# A minibinder on the strands and loops of a YdhG-like protein

The binder covered a tyrosine-rich patch of strands on a bacterial YdhG-like domain-containing protein, together with the surrounding loops and part of a helix. All structures and outcomes here came from computational prediction, and none was measured in an experiment.

Target sequence: MPDARRRDEASVVDAMHRRVTGLEPRMWGPSIIGYGSYEYSYNSGRSGTMCRAGFSPRKAAMTLYLMGHYCDRQPEADALLEKLGKYRNGKSCLYINKLADVDMDILEQLVRLSWDVMNERYPT

Starting binder, 88 residues: GPEEKEAEKKFEELRKRADELDELLKEVKEKLEKGELKNVSEAQYFKLRGLFAKIAVVLSQGEAEAIPEIEQDSNDLEKDIKAALAQQ

The two are predicted to dock like this:
């Protein structure tokens, strides 16, 4: 079971994603709490789906999946990251050990930026 | 035990595959920033980013059963991007 801090943090991040997306979450596999979906296909004819936004609460870190950061919006994301606080970057995700280490308004802006880009790329 | 060693080997192979895909991502990103990607769509760039999110989950959560699907996605995406790059 996650500890009480991680459970509380997950509730806060869920509320943040609900504000940004207007959607209820669902589980994507055993560990991703995700919002919305998009489809993609390959020239082979295979296709897949993924959530548009999401996060995973883990023992070591809260992981946020920010697939929507994109070349011409990357400077905007970088400017927000400079104000965020203590984090680690992955290739398509953001790792935060403790939410107390970051500015939650800035984090929400990062989630919204990614969400807006995903909606521009995969309009519904 | 032997199953743990086999799973650990699969995760190590996935990390190496991710490093290979990362080089492709850098090339795609650079060309996109320069406006050189008329033959490689933004959709392919976003597919790469989604794939890296899936890899991050598998590596962090130990979800070895997802590796075969990720390998198929990686092969399909890499083939599509390399074909588009070759067309210039």
């Amino acid at each position: 079971m996650p500890d009480a801090r991680r459970r509380d943090e997950a509730s806060v991040v869920d509320a943040m994603h609900r504000r940004v997306t207007g959607l209820e979450p669902r589980m994507w596999g055993p560990s991703i709490i995700g919002y919305g979906s998009y489809e993609y296909s390959y020239n082979s004819g295979r296709s897949g789906t993924m959530c548009r936004a999401g996060f995973s609460p883990r023992k070591a870190a809260m992981t946020l999946y920010l697939m929507g950061h994109y070349c011409d919006r990357q400077p905007e994301a970088d400017a927000l990251l400079e104000k965020l606080g203590k984090y680690r970057n992955g290739k398509s995700c953001l790792y935060i050990n403790k939410l107390a280490d970051v500015d939650m308004d800035i984090l929400e802006q990062l989630v919204r930026l990614s969400w807006d880009v995903m909606n521009e790329r995969y309009p519904t | 035990g032997p199953e743990e060693k086999e799973a650990e080997k699969k995760f190590e192979e996935l990390r190496k595959r991710a490093d290979e895909l990362d080089e492709l991502l850098k090339e795609v990103k650079e060309k996109l920033e320069k406006g050189e990607l008329k033959n490689v769509s933004e959709a392919q760039y976003f597919k790469l980013r989604g794939l890296f999110a899936k890899i991050a989950v598998v590596l962090s959560q130990g979800e070895a059963e997802a590796i075969p699907e990720i390998e198929q996605d990686s092969n399909d995406l890499e083939k599509d991007i390399k074909a588009a790059l070759a067309q210039q």

At the start, binder helix 2 ran from target Y70 and R121, across Y40 and Y65, to R58. Helix 1 touched target C71 and K91, while helix 3 presented aspartates to the target segment from Y42 to R46. Each mutant was made from the incumbent, the best design so far, and compared with it.

## Helices 1 and 2 beside target C71

With K29Q in helix 1, the modelled interface deteriorated. The lysine had only grazed target C71 and Q74, and the glutamine still grazed C71. The replacement removed a positive charge, but such marginal contacts did not explain the result. K29 was kept.

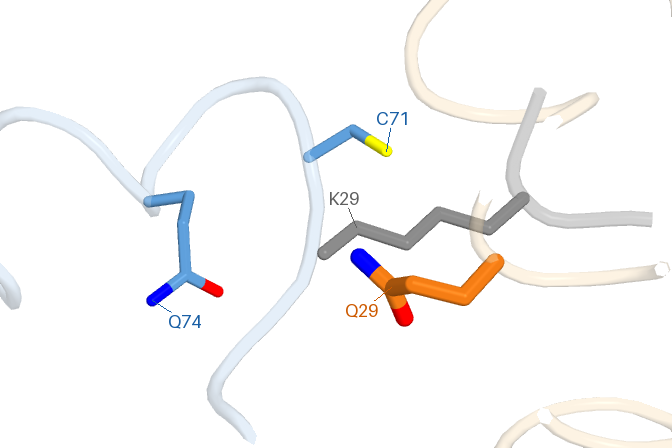
K29Q beside target C71 and Q74, with the old side chain in gray, the new one in orange and target residues in blue. Here and below, any dashes link polar atoms that lie close in one sampled model; the text follows the consensus of the predictions, so the two can differ.

L32G/E33D also made the modelled interface deteriorate. Both original helix 1 side chains had rested against target C71, and neither shorter replacement held a steady contact. Binder R49 also lost its hydrogen bonds to the backbone of target L66 and M67. Reduced reach and glycine's tendency to loosen a helix were both plausible causes, and the pair was dropped.

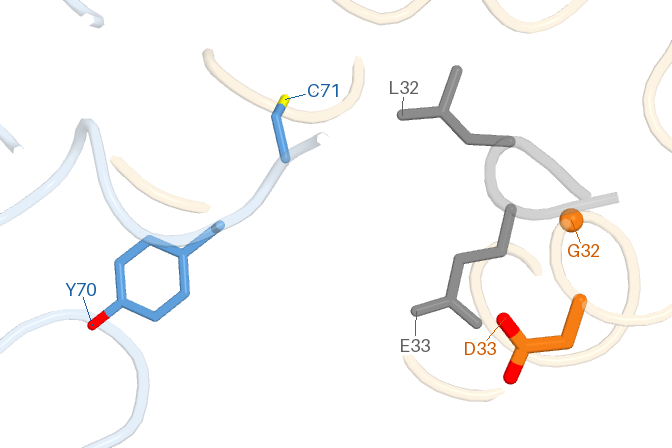
L32G/E33D near target Y70 and C71.

F46G/F52M, in helix 2, brought a sharp deterioration of the modelled interface. Binder F46 had nestled among target G68, Y70, V117, M118 and R121, and F52 had leaned on target K91. The mutant could not be placed reliably, so its contacts were unknown. Removing the F46 ring probably cost substantial packing, though its effect could not be separated from that of F52M. Both phenylalanines stayed.

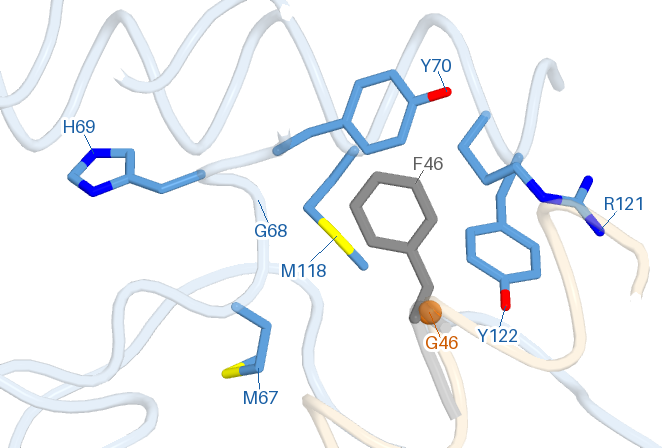
F46G laid onto the earlier design's pose, with target residues including G68, Y70, M118 and R121.

## Along helix 2 and into helix 3

Q61E/Q72R improved the modelled interface and became the incumbent. In helix 2, Q61 had touched target S31, whereas E61 lay against target R58, where a negative charge plausibly suited the arginine. In helix 3, Q72 had skimmed target R46, and R72 now put a like charge near it. The glutamate seemed the likelier contributor, but neither replacement was tested alone.

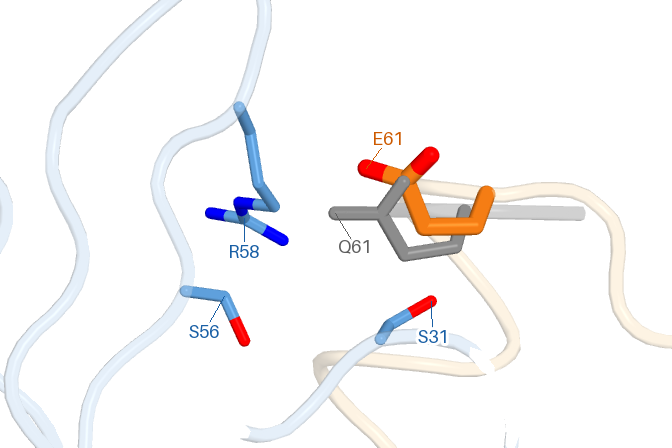
Q61E with target S31, S56 and R58.

After R49K/R72Y, the modelled interface deteriorated. Binder R49, in helix 2, had hydrogen-bonded to the backbone of target L66, M67 and K91. Lysine kept the K91 bond and the contacts with target S92, but lost the bonds to L66 and M67, perhaps because its amine could not span the loop as arginine's broad guanidinium group had. Binder Y72 only brushed target R46, and any relief of repulsion there was insufficient. Both arginines were retained.

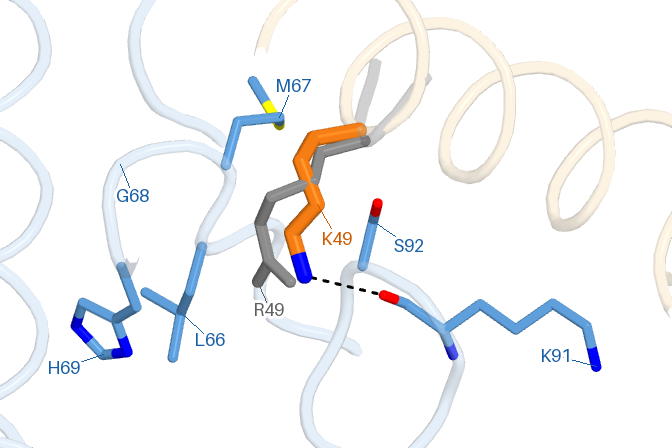
R49K among target L66, M67, G68, H69, K91 and S92.

The Y45M/A53S mutant showed a deterioration in the modelled interface and was set aside. In helix 2, Y45 had lain against target Y70, while methionine found no lasting partner. At binder position 53, alanine's contact with target Y65 gave way to a serine touching M67 and hydrogen-bonding to the S92 backbone. Binder E42 and F46 also came off target Y70, although R49 gained it, so disturbed packing there may have outweighed the new bond.

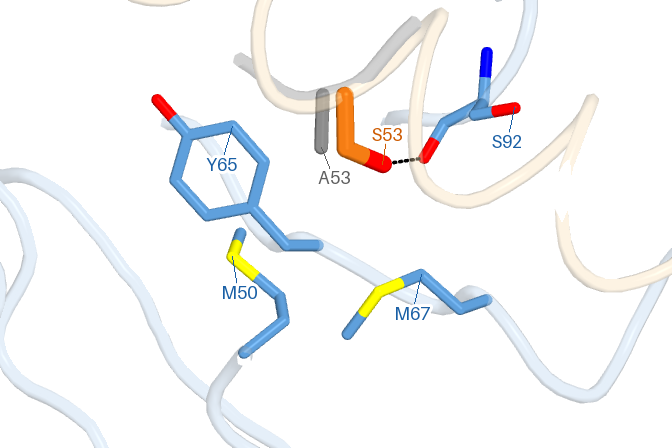
A53S beside target M50, Y65, M67 and S92.

## The end of helix 3 and the face of helix 2

A84V, near the end of helix 3, improved the modelled interface greatly and was carried forward. Neither alanine nor valine had a steady target contact, but the binder's pose shifted. Binder F46 gained target D72, R49 gained target C71, and the G50 backbone formed a hydrogen bond to target Y38, while E42 and Y45 left target Y70. The bulkier valine may have altered packing between the binder's helices, though the contacts did not establish a mechanism.

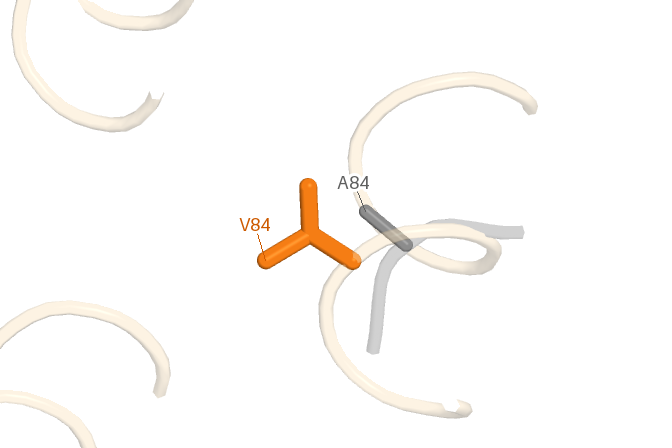
A84V, with no target residue close enough to be drawn.

G50M/E61Q left the modelled interface essentially unchanged. The binder's new methionine kept the backbone bond to target Y38 and added packing against target Y38, M67, M118 and Y122. Binder Q61 lost the glutamate's salt bridge to target R58 and its hydrogen bond to Y65. Gains and losses may have cancelled, or both may have mattered little. The incumbent stood.

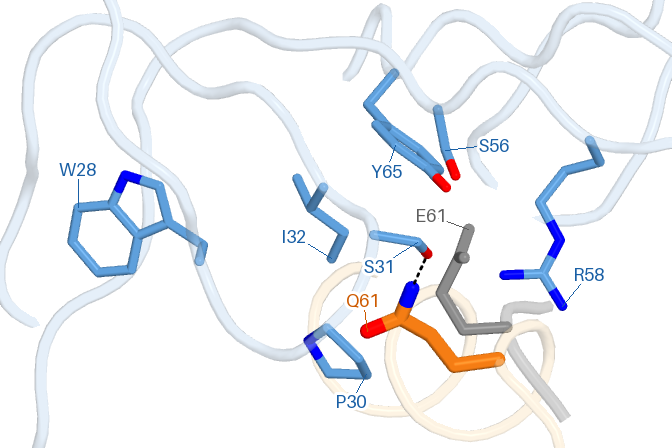
E61Q with target residues including S31, I32, R58 and Y65.

With F46W/K47S, the modelled interface deteriorated. The larger ring kept target C71 and R121 and exchanged D72 for Y122. The short serine lost the lysine's hydrogen bond to the target S41 backbone, and binder K54 lost its bond to target Y40. New contacts at target Y122 apparently did not make up for a looser hold on that strand, and neither replacement was kept.

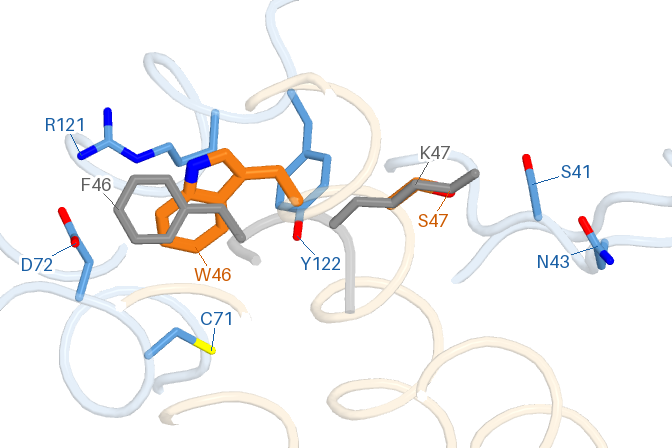
F46W/K47S with target S41, N43, C71, D72, R121 and Y122.

## Around target Y40, Y42 and R58

K54I/D80L caused the modelled interface to deteriorate severely. In helix 2, isoleucine kept the packing against target Y40 and M50 and added Y38, but could not supply lysine's hydrogen bond to Y40. In helix 3, leucine still touched target N43 but lost aspartate's bonds to its side chain and backbone. This suggested that nonpolar contact was a poor substitute for hydrogen bonding at one or both sites. K54 and D80 remained.

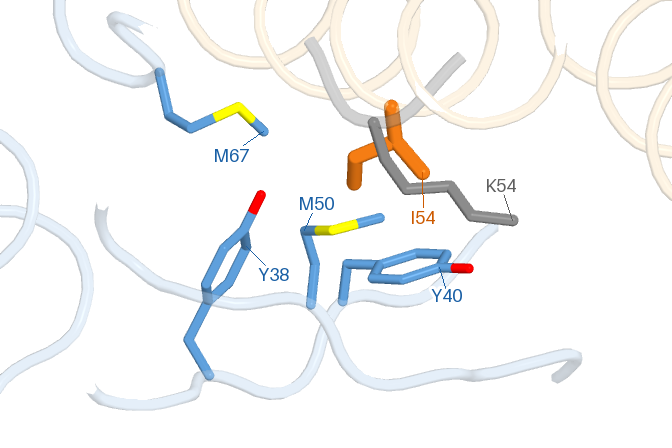
K54I among target Y38, Y40, M50 and M67.

L51W alone produced a large deterioration of the modelled interface and was discarded. Both leucine and tryptophan lay against target Y40 and Y42. Farther along helix 2, however, V57 exchanged target M67 for I32, and E61 lost its hydrogen bond to target S31 and its salt bridge to R58. The bulky indole may have changed how the helix was seated.

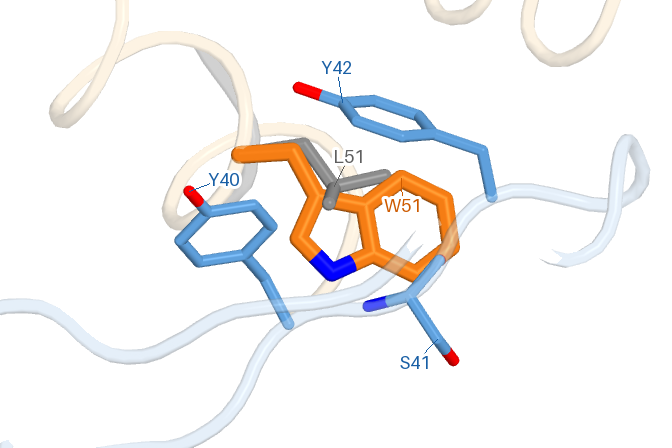
L51W beside target Y40, S41 and Y42.

With L51K/E61V, the modelled interface improved, giving a new incumbent. Binder K51 kept the contacts with target Y40 and Y42 and added a hydrogen bond to the S41 backbone. A slender chain ending in an amine plausibly fitted here better than tryptophan had. Binder V61 gave up glutamate's polar side-chain interactions but retained contact with target I32 and a backbone bond to R58. Binder S60 also gained a hydrogen bond to target Y95. Neither replacement could be credited separately.

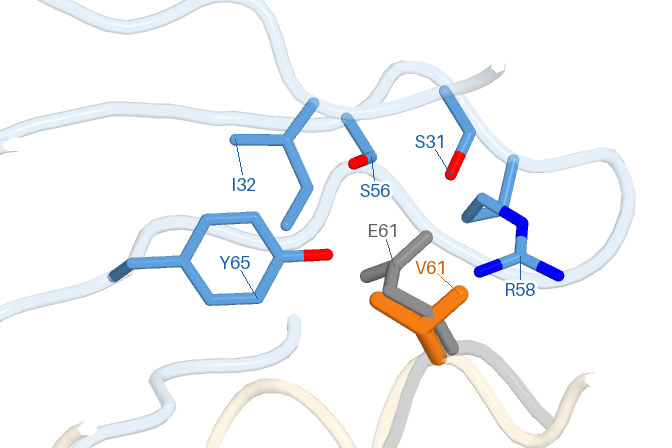
E61V with target S31, I32, S56, R58 and Y65.

V61Q/D76E made no appreciable difference to the modelled interface, so the incumbent was kept. Glutamine added hydrogen bonds to target S31, R58 and Y65, while glutamate preserved the aspartate's interactions with target Y42, S44 and R46. Elsewhere, binder S60 lost its bond to target Y95, and L77 came off target Y42. The added bonds may merely have offset those losses or the cost of displacing water.

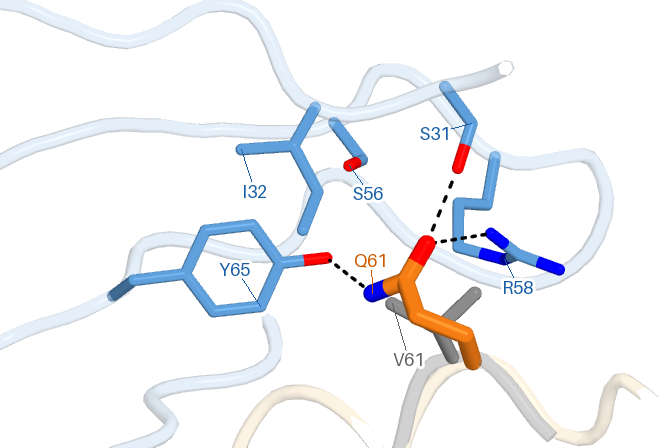
V61Q near target S31, I32, S56, R58 and Y65.

A53N/K54F led the modelled interface to deteriorate and was not adopted. Asparagine stayed against target M67 and added a hydrogen bond to S92. Phenylalanine kept the packing with target Y40 and M50 but, like isoleucine earlier, lost the bond to Y40. This again suggested a role for the amine of binder K54, although neither mutant isolated that position.

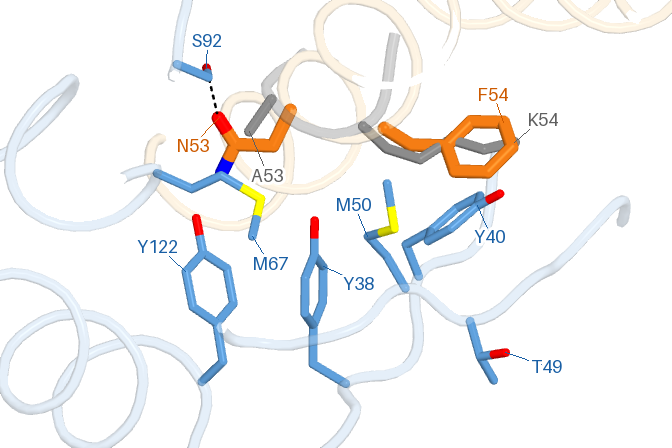
A53N/K54F with target residues including Y40, M50, M67 and S92.

## Helix 3 and the target segment from Y42 to R46

With D76K/D80F, the modelled interface deteriorated drastically. Binder D76 had formed a hydrogen bond to target S44 and a salt bridge to R46, while D80 had bonded to target N43. No dependable placement emerged for the mutant. A positive charge facing target R46, a ring unable to replace the N43 bonds, or both could have been responsible. The aspartates were kept.

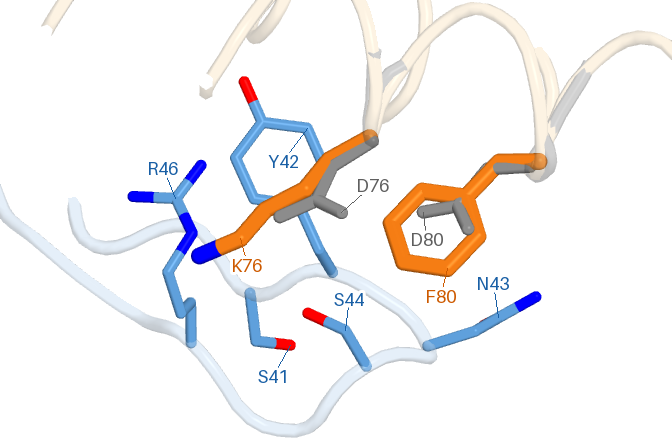
D76K/D80F laid onto the earlier design's pose, with target S41, Y42, N43, S44 and R46.

For R72K/D76L, the modelled interface held about level, and the incumbent stayed. Leucine lost the bond to target S44 and the salt bridge to R46, but lay against Y42 and R46. Binder K72 touched target R46 despite their like charges, and binder E69 formed a new salt bridge to it. D76 therefore appeared replaceable, perhaps because another acidic residue took over.

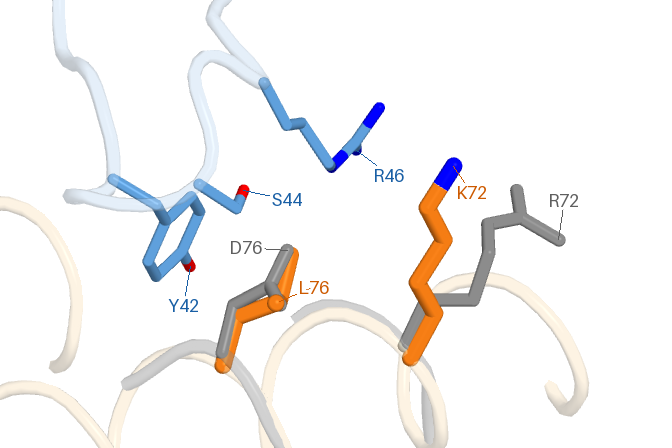
R72K/D76L beside target Y42, S44 and R46.

S60A/D76P resulted in a steep deterioration of the modelled interface and was rejected. Alanine, in helix 2, lacked the hydroxyl that had bonded to target Y95. Proline kept only the contact with target Y42, which binder D73 lost. Since glutamate and leucine had been tolerated at position 76, distortion of helix 3 by proline was a plausible cause, though S60A could also have contributed.

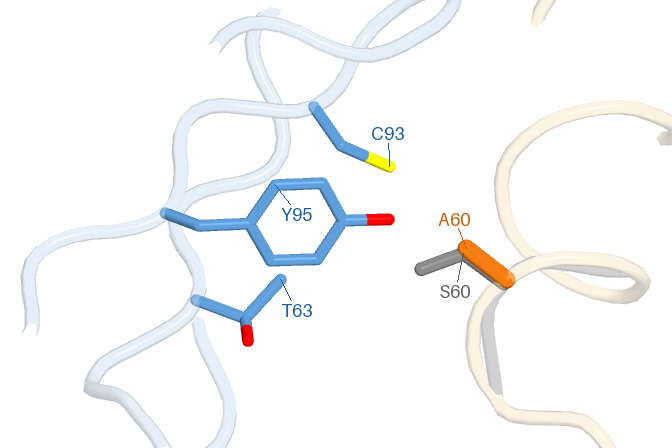
S60A near target T63, C93 and Y95.

## The whole interface

The best design overall was the incumbent established by L51K/E61V. It carried L51K/Q61V/Q72R/A84V relative to the start, and its modelled interface was greatly improved and confidently predicted.

Final binder: GPEEKEAEKKFEELRKRADELDELLKEVKEKLEKGELKNVSEAQYFKLRGKFAKIAVVLSVGEAEAIPEIERDSNDLEKDIKAVLAQQ

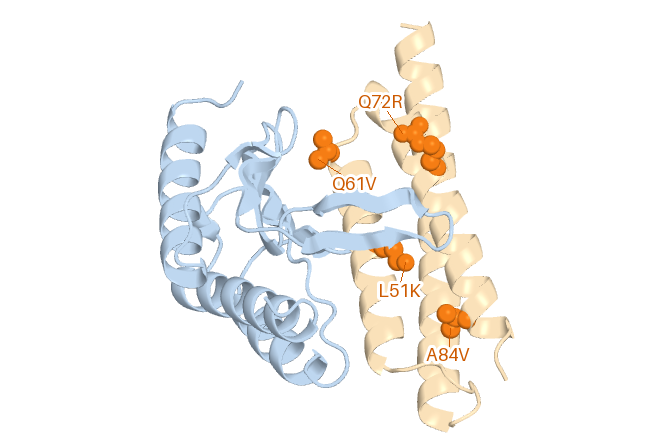
The final complex, with the target in pale blue, the binder in pale orange and side chains that differ from the start as orange spheres.

The predictions favored a helix 2 that combined packing with well-placed hydrogen bonds. That meant phenylalanine at binder position 46 against target C71 and R121, and lysines at 51 and 54 lying along target Y40 and bonding to the S41 backbone and Y40, respectively. Binder Y45 and R49 met target H69, F52 met target K91, the small nonpolar A53 and V57 covered target M67, and S60 offered a hydroxyl to target Y95. Binder position 61 accommodated glutamate, glutamine or valine.

In helix 3, the predictions favored acidic side chains facing the target's Y42–R46 segment, with D80 bonding to target N43 and D73 and D76 pairing with target R46, although position 76 allowed some variation. Valine at binder position 84, away from the target, gave the largest predicted improvement.

The clearest things to avoid were tryptophan at binder position 51 and, less severely, glutamine at 29. With less certainty, because the replacements came in pairs, the predictions also disfavored glycine at 32 or 46, hydrophobic side chains at 54 or 80, and lysine or proline at 76.